Q: How does a binder grip a patch of beta strands where aromatic and greasy side chains sit among polar and positively charged ones? The patch belongs to a head-tail joining protein from an unclassified Caudoviricetes phage, and the binder is a nanobody.

Target, possibly a single domain: MISIWLNRYRTGKLVRNYVKIHHLPRIGEELLMTDQRYRITDIVHEAVDDVGTWNTHIVVTDLGRPEW

Starting nanobody: QVQLVESGGGPVEAGGSLRLSCAASGRTSSILVMAWFRQAPGKEREFLSVLLWDTGSASIADSVKGRFTMSRDPAKITVYLQMNGLKPEDTAVYYCAASTELQDEDDGIYLLNADWGQGTQVTVSS

Folding the sequences together gives this model.
């Protein structure tokens, strides 16, 4: 399990969620959370100190509700 | 489920300092964030600080920035709120929270599926 920041825009406003996920997904993959679909468009690793502490940001585009 | 016990509150003179503690027990392996909030009588609960458990990184609300500092002791599964330069306006019940998800939006910080402590009273006299 890894901790990440999920970044998405809703009505032009940035919304970020700090969550644990099983593994780091790749750009172009789809993330399904509850009843929402997302496309992963960017992965950004941000150094927050000089001793190897990093925040990982996953940027997504909202694809709407699942068709099923 | 996580149980949280706050301590360290009490009366203090304006300009004084207090350190609040919040010890977590129970299913603590699920904790992703821990946070401090406060609620003054007749007011809505106010966000003060959040700490990301995996990194130890903390953010402080602008209203108390420079006066309040959040920290942790991972061995004790405990977070602290160091409060300096206390003012009568800081009088409130201070709550600790633990959560599995944090949501950060333009209008605030929200803890999802949070467990809350019972609170500890801080009273700042003039």
């Amino acid at each position: 399990m890894i901790s990440i920041w999920l970044n998405r825009y809703r009505t032009g406003k940035l919304v970020r969620n700090y969550v644990k996920i099983h593994h780091l997904p790749r750009i172009g993959e789809e993330l399904l959370m509850t009843d929402q679909r997302y496309r992963i468009t960017d992965i950004v690793h941000e150094a927050v100190d000089d001793v190897g502490t990093w925040n990982t940001h996953i940027v997504v585009t909202d694809l709407g509700r699942p068709e099923w | 489920q996580v149980q949280l016990v706050e301590s360290g509150g009490g009366p203090v003179e304006a300009g004084g300092s207090l350190r609040l503690s919040c010890a977590a027990s129970g299913r603590t392996s699920s904790i992703l964030v821990m946070a401090w909030f406060r609620q003054a009588p007749g007011k809505e609960r106010e966000f003060l600080s959040v700490l990301l458990w995996d990194t130890g990184s903390a953010s402080i609300a602008d209203s108390v920035k420079g006066r309040f500092t959040m920290s942790r002791d991972p061995a004790k599964i405990t977070v602290y709120l160091q409060m300096n330069g206390l003012k009568p306006e800081d009088t409130a019940v201070y709550y600790c929270a633990a959560s599995t998800e944090l949501q950060d939006e333009d209008d605030g910080i929200y803890l999802l599926n949070a467990d809350w402590g019972q609170g500890t009273q801080v009273t700042v006299s003039s």

A: It has to cover nonpolar surface while giving any polar groups it buries a partner. At the start, CDR1 lies against the target's Y18, V19 and K20, CDR2 reaches its S3, W5, Y18, K20 and T53, and CDR3 runs along its strand from V15 to V19. Numbering is sequential along each chain, with no antibody scheme. All structures and binding effects here are computed predictions, not measurements. Each mutant is compared with the baseline, the best design so far.

Q: Is Q to Y at position 103, in CDR3, likely to make the binder stickier?

A: No, likely less sticky. Q103 rests against the target's V15 and N17 and hydrogen-bonds to N17. The mutant cannot be placed reliably on the target, so its contacts are unknown, but a rigid ring may be a poor substitute for a flexible amide.

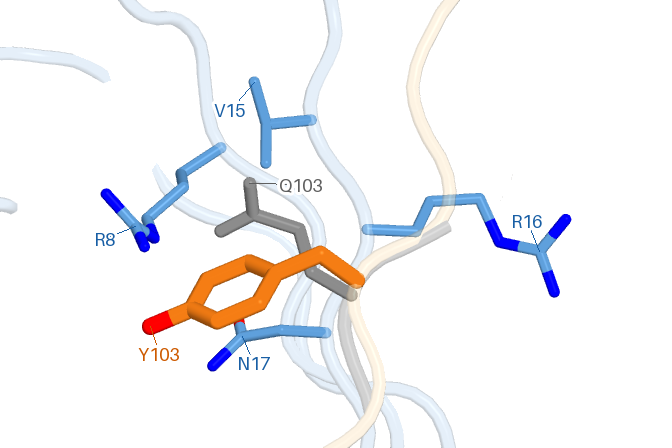
Q to Y at position 103 near target R8, V15, R16 and N17, with the old side chain gray, the new one orange and target residues blue. In every panel, a dashed line is a polar contact in that particular model; the text goes by what most predictions agree on, which may be fewer bonds.

Q: What's the binding verdict on T to I at position 55, in CDR2?

A: Favorable: stronger predicted binding. T55 touches the target's T53, and I55 reaches its N55 as well, although the binder's L102 stops packing against target Y18. A longer, nonpolar side chain probably covers this spot better. The swap joins the baseline.

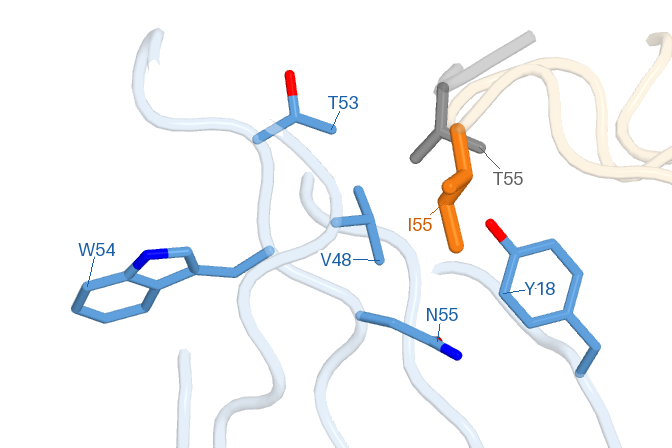
T to I at position 55, with target Y18, V48, T53, W54 and N55.

Q: Were this new baseline to carry Q to Y at position 103, how would it fare?

A: Likely far worse. Tyrosine still lies against the target's N17 but gives up the hydrogen bond to it and the contact with V15. The binder's L102 regains target Y18, which evidently does not compensate.

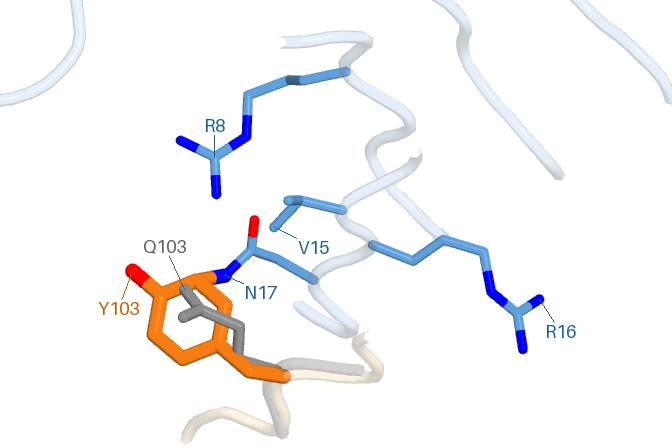
Q to Y at position 103, with target R8, V15, R16 and N17.

Q: Is L to Q at position 102, in CDR3, likely to make it stickier?

A: No, likely much less sticky. L102 leans on the target's W5 while its backbone hydrogen-bonds to that of Y18. No dependable bound arrangement emerges for the mutant. Burying a polar amide beside these rings is plausibly costly.

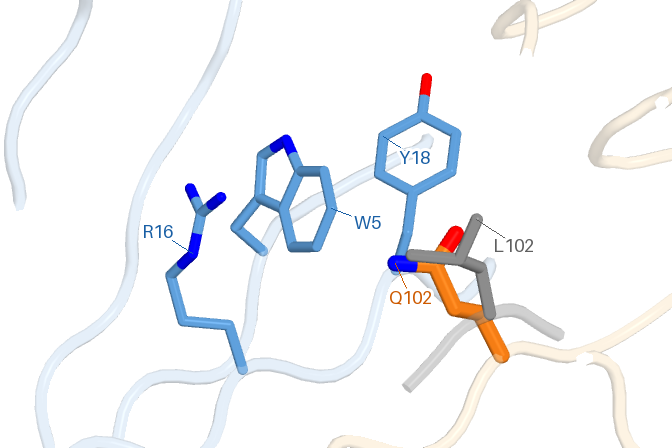
L to Q at position 102, laid onto the earlier design's pose, with target W5, R16 and Y18.

Q: What's the verdict on S to Q at position 29, in CDR1?

A: Indifferent: no real change in predicted binding. Both side chains only graze the target's K20, so the extra length finds nothing to hold. S29 stays.

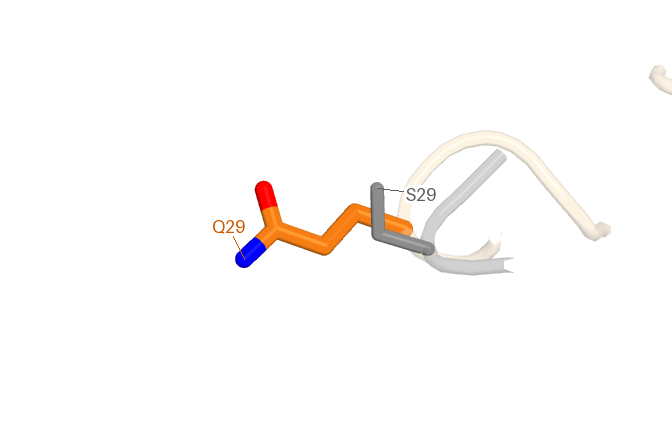
S to Q at position 29, with no target residue close enough to be drawn.

Q: How would the binder fare with L to A at position 32, in CDR1?

A: Likely better than the baseline. L32 spreads over the target's Y18, V19 and K20, while alanine keeps only Y18, and the binder's V33 loses that ring. However, the backbones of binder S29 and I31 now hydrogen-bond to target K20, and binder E101 packs against target N17. Removing bulk seems to let the loop settle around the lysine. A32 is carried forward.

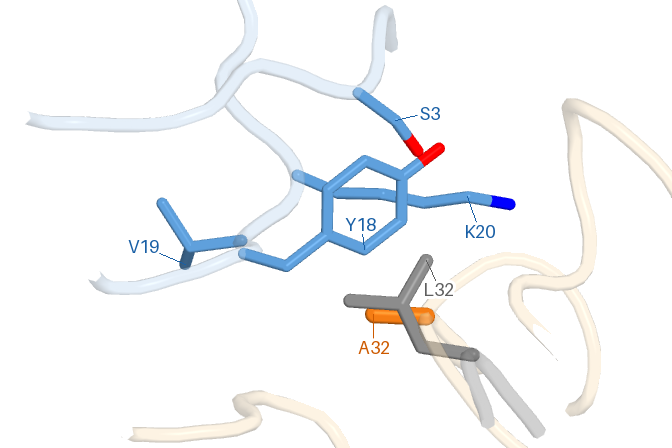
L to A at position 32, with target S3, Y18, V19 and K20.

Q: With A32 in place, is Q to Y at position 103 likely to make it stickier?

A: No, likely much less sticky. Here Q103 hydrogen-bonds to the target's R8 and N17 and packs against V15 and N17. Tyrosine retains just the packing on N17. The same loss across different baselines suggests that the amide's reach and hydrogen bonding matter.

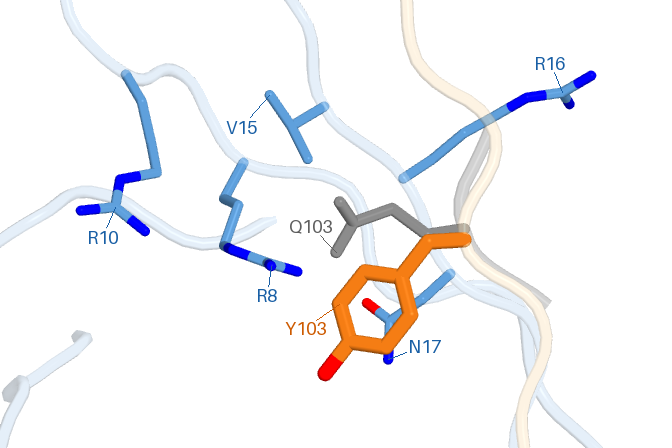
Q to Y at position 103, with target R8, R10, V15, R16 and N17.

Q: What's the verdict on L to G at position 52, in CDR2?

A: Unfavorable: weaker predicted binding. L52 touches both W5 and Y18 on the target, whereas glycine hardly reaches Y18. The binder's I55, which rests on that tyrosine in this baseline, loses it, though V33 picks it up. The rings are probably left poorly covered.

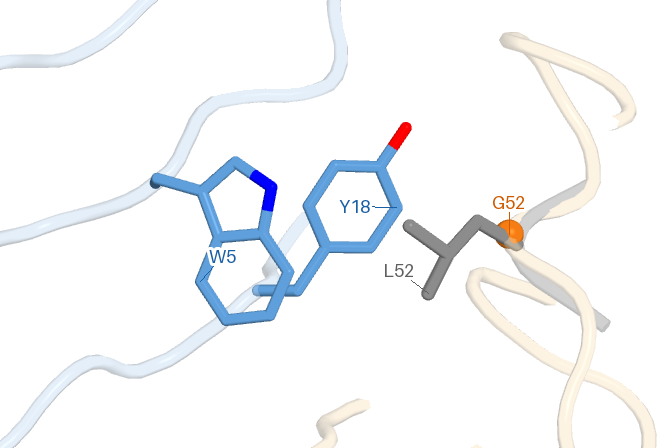
L to G at position 52, with target W5 and Y18.

Q: How would it fare with L to Y at position 52, L to F at position 102 and D to E at position 106 together?

A: Likely worse than the baseline. Y52 still meets the target's W5 and Y18, and F102 keeps W5 and the backbone bond to Y18. In CDR3, E106 merely touches target K13, where D106 forms a salt bridge. Either the lost bridge or the bulkier rings could be responsible, and this mutant cannot separate them.

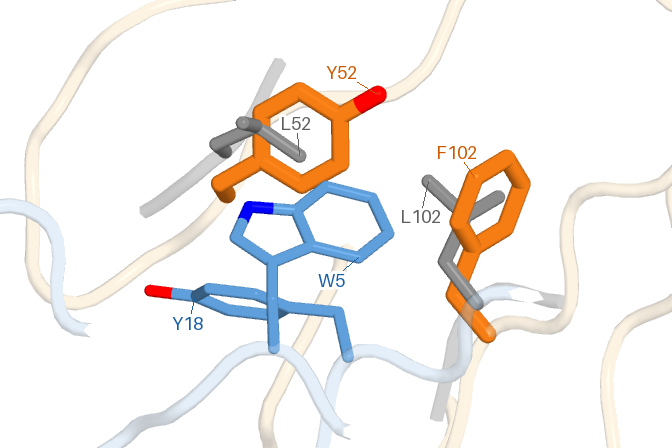
L to F at position 102 and L to Y at position 52, with target W5 and Y18.

Q: Is S to P at position 30, in CDR1, likely to make it stickier?

A: No, likely unchanged. Serine skims the target's K20, and proline instead rests on its M1. That contact at the end of the chain appears to be worth little, and the baseline keeps S30.

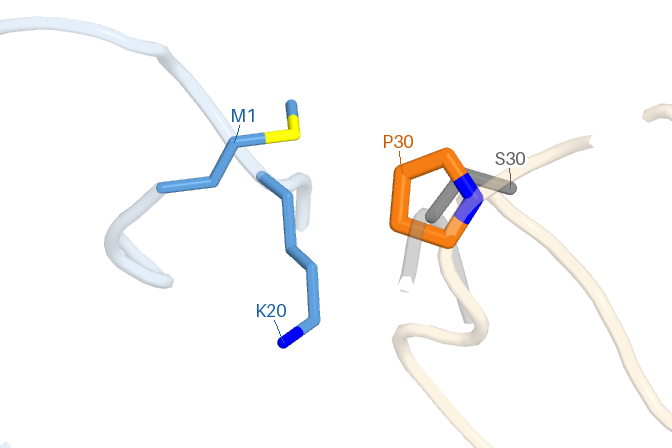
S to P at position 30, with target M1 and K20.

Q: What's the verdict on D to I at position 104, in CDR3?

A: Indifferent: predicted binding is about the same. Isoleucine gives up the salt bridge to the target's R16 but packs against W5, and the backbone hydrogen bond to R16 survives. The new packing may offset the lost charge pair, or the backbone may matter most here. D104 stays.

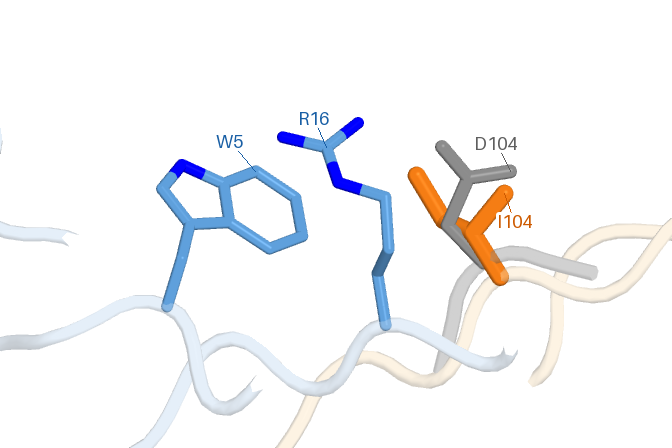
D to I at position 104, with target W5 and R16.

Q: How would it fare with L to V at position 52?

A: Likely far worse than the baseline. Valine keeps the target's Y18 but falls short of W5, and the binder's I55 loses Y18. As with glycine, leucine's reach seems to be missed, though the contacts do not explain why valine costs more.

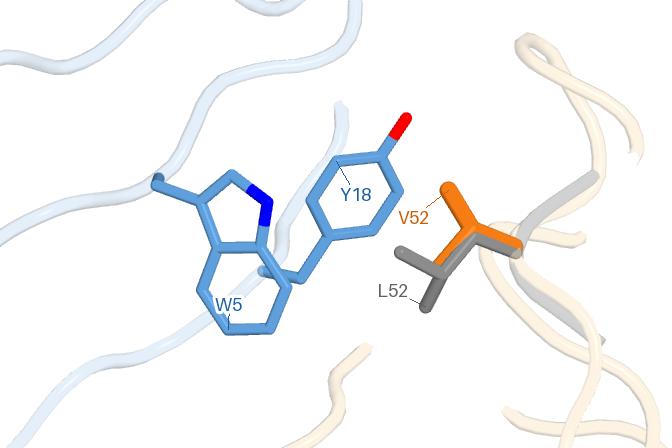
L to V at position 52, with target W5 and Y18.

Q: Are A to N at position 32, I to T at position 55 and L to Y at position 112 likely to make it stickier together?

A: No, likely less sticky. N32 adds hydrogen bonds to the target's S3 and Y18 backbone and touches K20, while binder V33 regains Y18. T55 trades target Y18 and N55 for T53, and position 112 in CDR3 only brushes target N17 either way. Salt bridges from binder D54 to target K20 and binder D106 to target K13 disappear, as does E101's packing on target N17. Undoing the helpful I55 may contribute, but no swap is isolated.

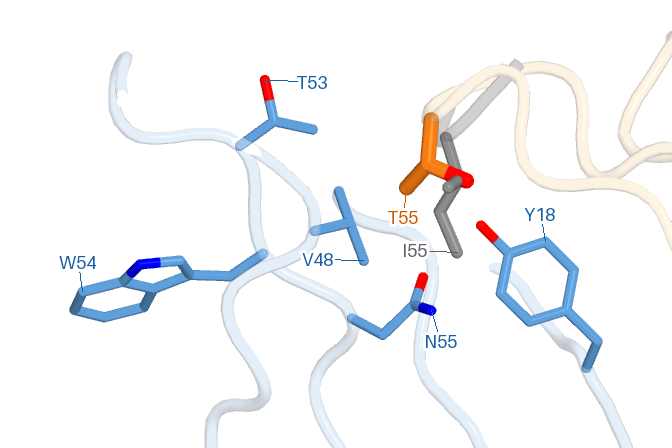
I to T at position 55, with target Y18, V48, T53, W54 and N55.

Q: What's the verdict on combining A to F at position 32, L to Y at position 102 and D to S at position 104?

A: Unfavorable: much weaker predicted binding. The original residues contact the target's Y18, W5 and R16, but the mutant has no trustworthy placement. Added rings might crowd the site, and serine cannot form a salt bridge with R16, yet the blame cannot be divided.

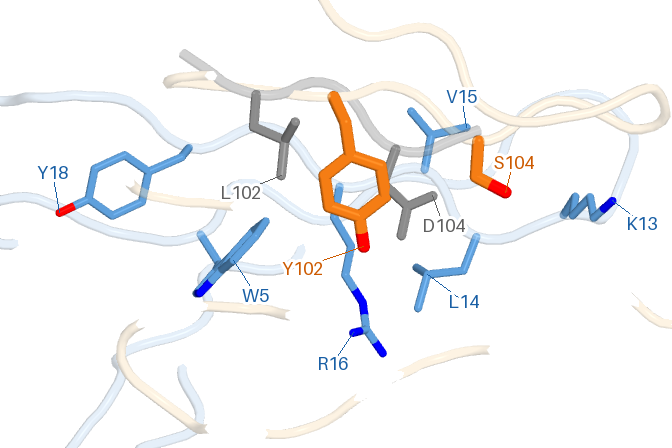
L to Y at position 102 and D to S at position 104, with target W5, K13, L14, V15, R16 and Y18.

Q: How would it fare with only L to Y at position 102?

A: Likely far worse than the baseline. Tyrosine keeps the target's W5 and the backbone bond to Y18, and even adds packing on Y18. Elsewhere, binder I55 shifts from target Y18 to T53, and binder D106 loses its salt bridge to target K13. The larger, hydroxyl-tipped ring may fit locally only by disturbing the rest of the interface.

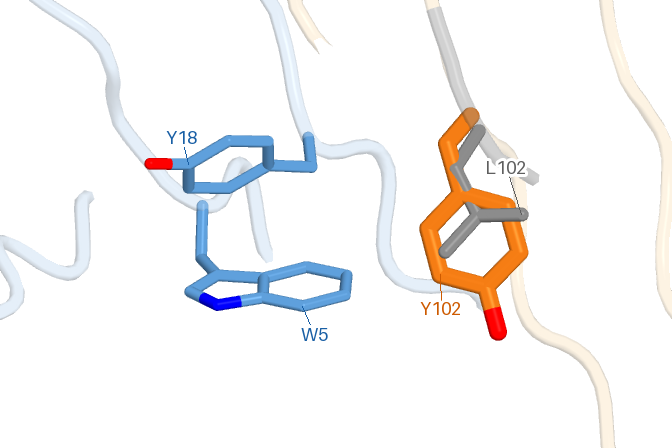
L to Y at position 102, with target W5 and Y18.

Q: Are S to P at position 30, E to N at position 101 and Y to T at position 110 likely to make it stickier together?

A: Yes, likely stickier, and all three enter the baseline. P30 lightly brushes the target's M1 and K20. In CDR3, N101 keeps glutamate's hydrogen bond to target N17 and its packing on N17 and V19, while position 110 has no lasting target contact before or after. Binder A32 gains target V19. These small shifts do not clearly explain the gain.

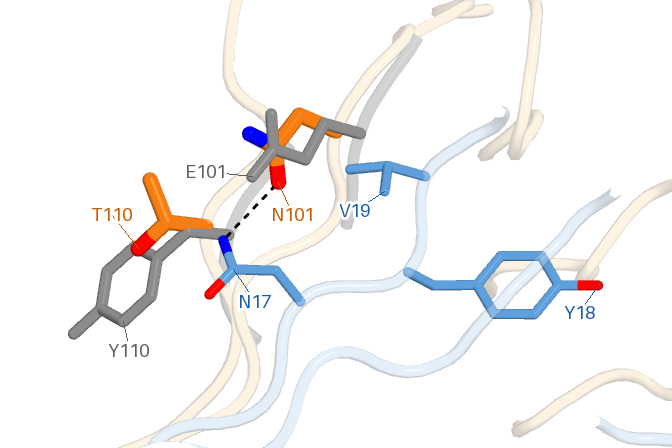
E to N at position 101 and Y to T at position 110, with target N17, Y18 and V19.

Q: What's the verdict on L to G at position 102?

A: Unfavorable: much weaker predicted binding. In this baseline, L102's only steady contact is the backbone bond to the target's Y18, which glycine retains. Binder I55 loses target N55, while P30 settles onto target M1. That hardly accounts for so large a drop. Leucine may fill space and steady the loop in a way glycine cannot.

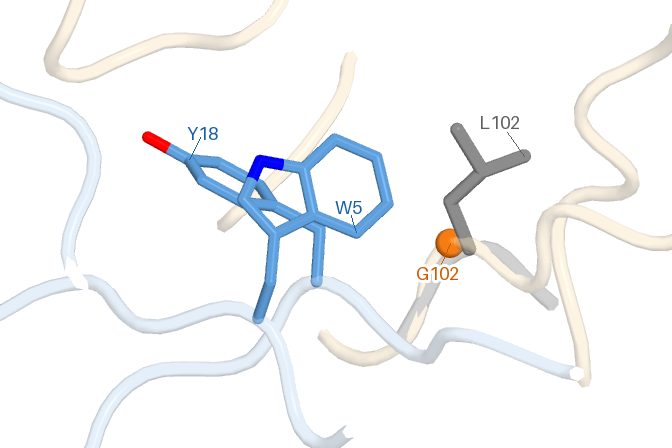
L to G at position 102, with target W5 and Y18.

Q: How would it fare with P to S at position 30?

A: Likely on par with the baseline, which keeps P30. Serine drops the faint contact with the target's M1 and still grazes K20, while binder L102 packs against target Y18 again. Since this position makes little difference in either direction, the combined gain probably comes from N101, T110 or both.

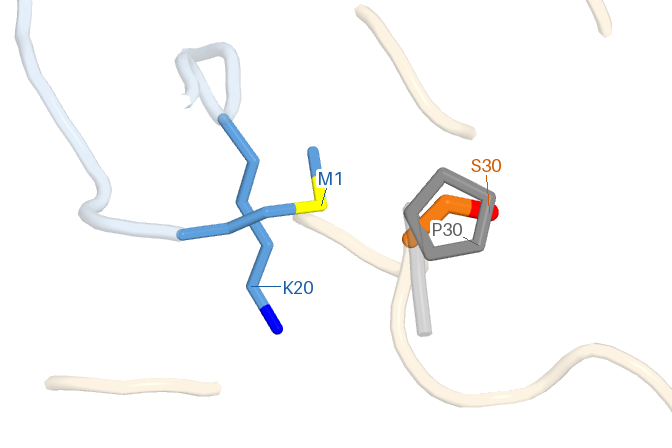
P to S at position 30, with target M1 and K20.

Q: Which design is best overall?

A: The one carrying P30, A32, I55, N101 and T110. It is predicted to bind far better than the starting nanobody, with moderate confidence in the modelled interface.

Its sequence: QVQLVESGGGPVEAGGSLRLSCAASGRTSPIAVMAWFRQAPGKEREFLSVLLWDIGSASIADSVKGRFTMSRDPAKITVYLQMNGLKPEDTAVYYCAASTNLQDEDDGITLLNADWGQGTQVTVSS

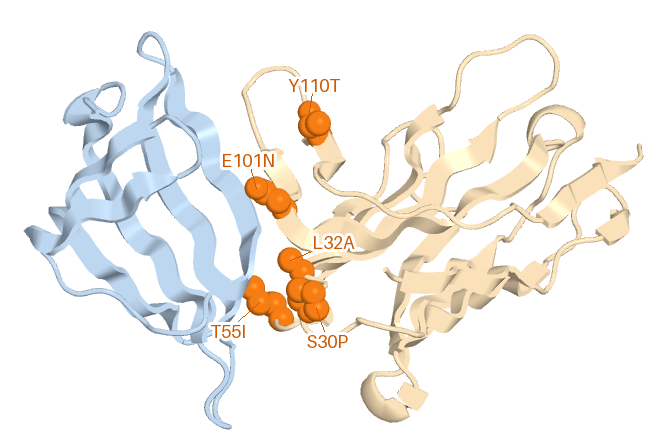
The whole final complex, with the target pale blue, the binder pale orange and side chains that differ from the start as orange spheres.

Q: What does this target want from a binder?

A: The predictions favor a CDR3 whose backbone pairs with the target's R16 and Y18 through positions 104 and 102. They favor leucine at both 52 and 102, beside the target's W5 and Y18, glutamine at 103 to hydrogen-bond with its R8 and N17, and isoleucine over threonine at 55. Small alanine suits position 32, apparently letting the CDR1 backbone reach target K20.

The best model also has N101 bonded to target N17, though it is favored only in combination with T110. Binder D54, D104 and E105 pair with target K20, R16 and R10, but isoleucine serves about as well at 104, and the other two are untested. Positions 29 and 30 tolerate the swaps tried. The predictions argue against shrinking either leucine, against glutamine or tyrosine at 102, and against tyrosine at 103.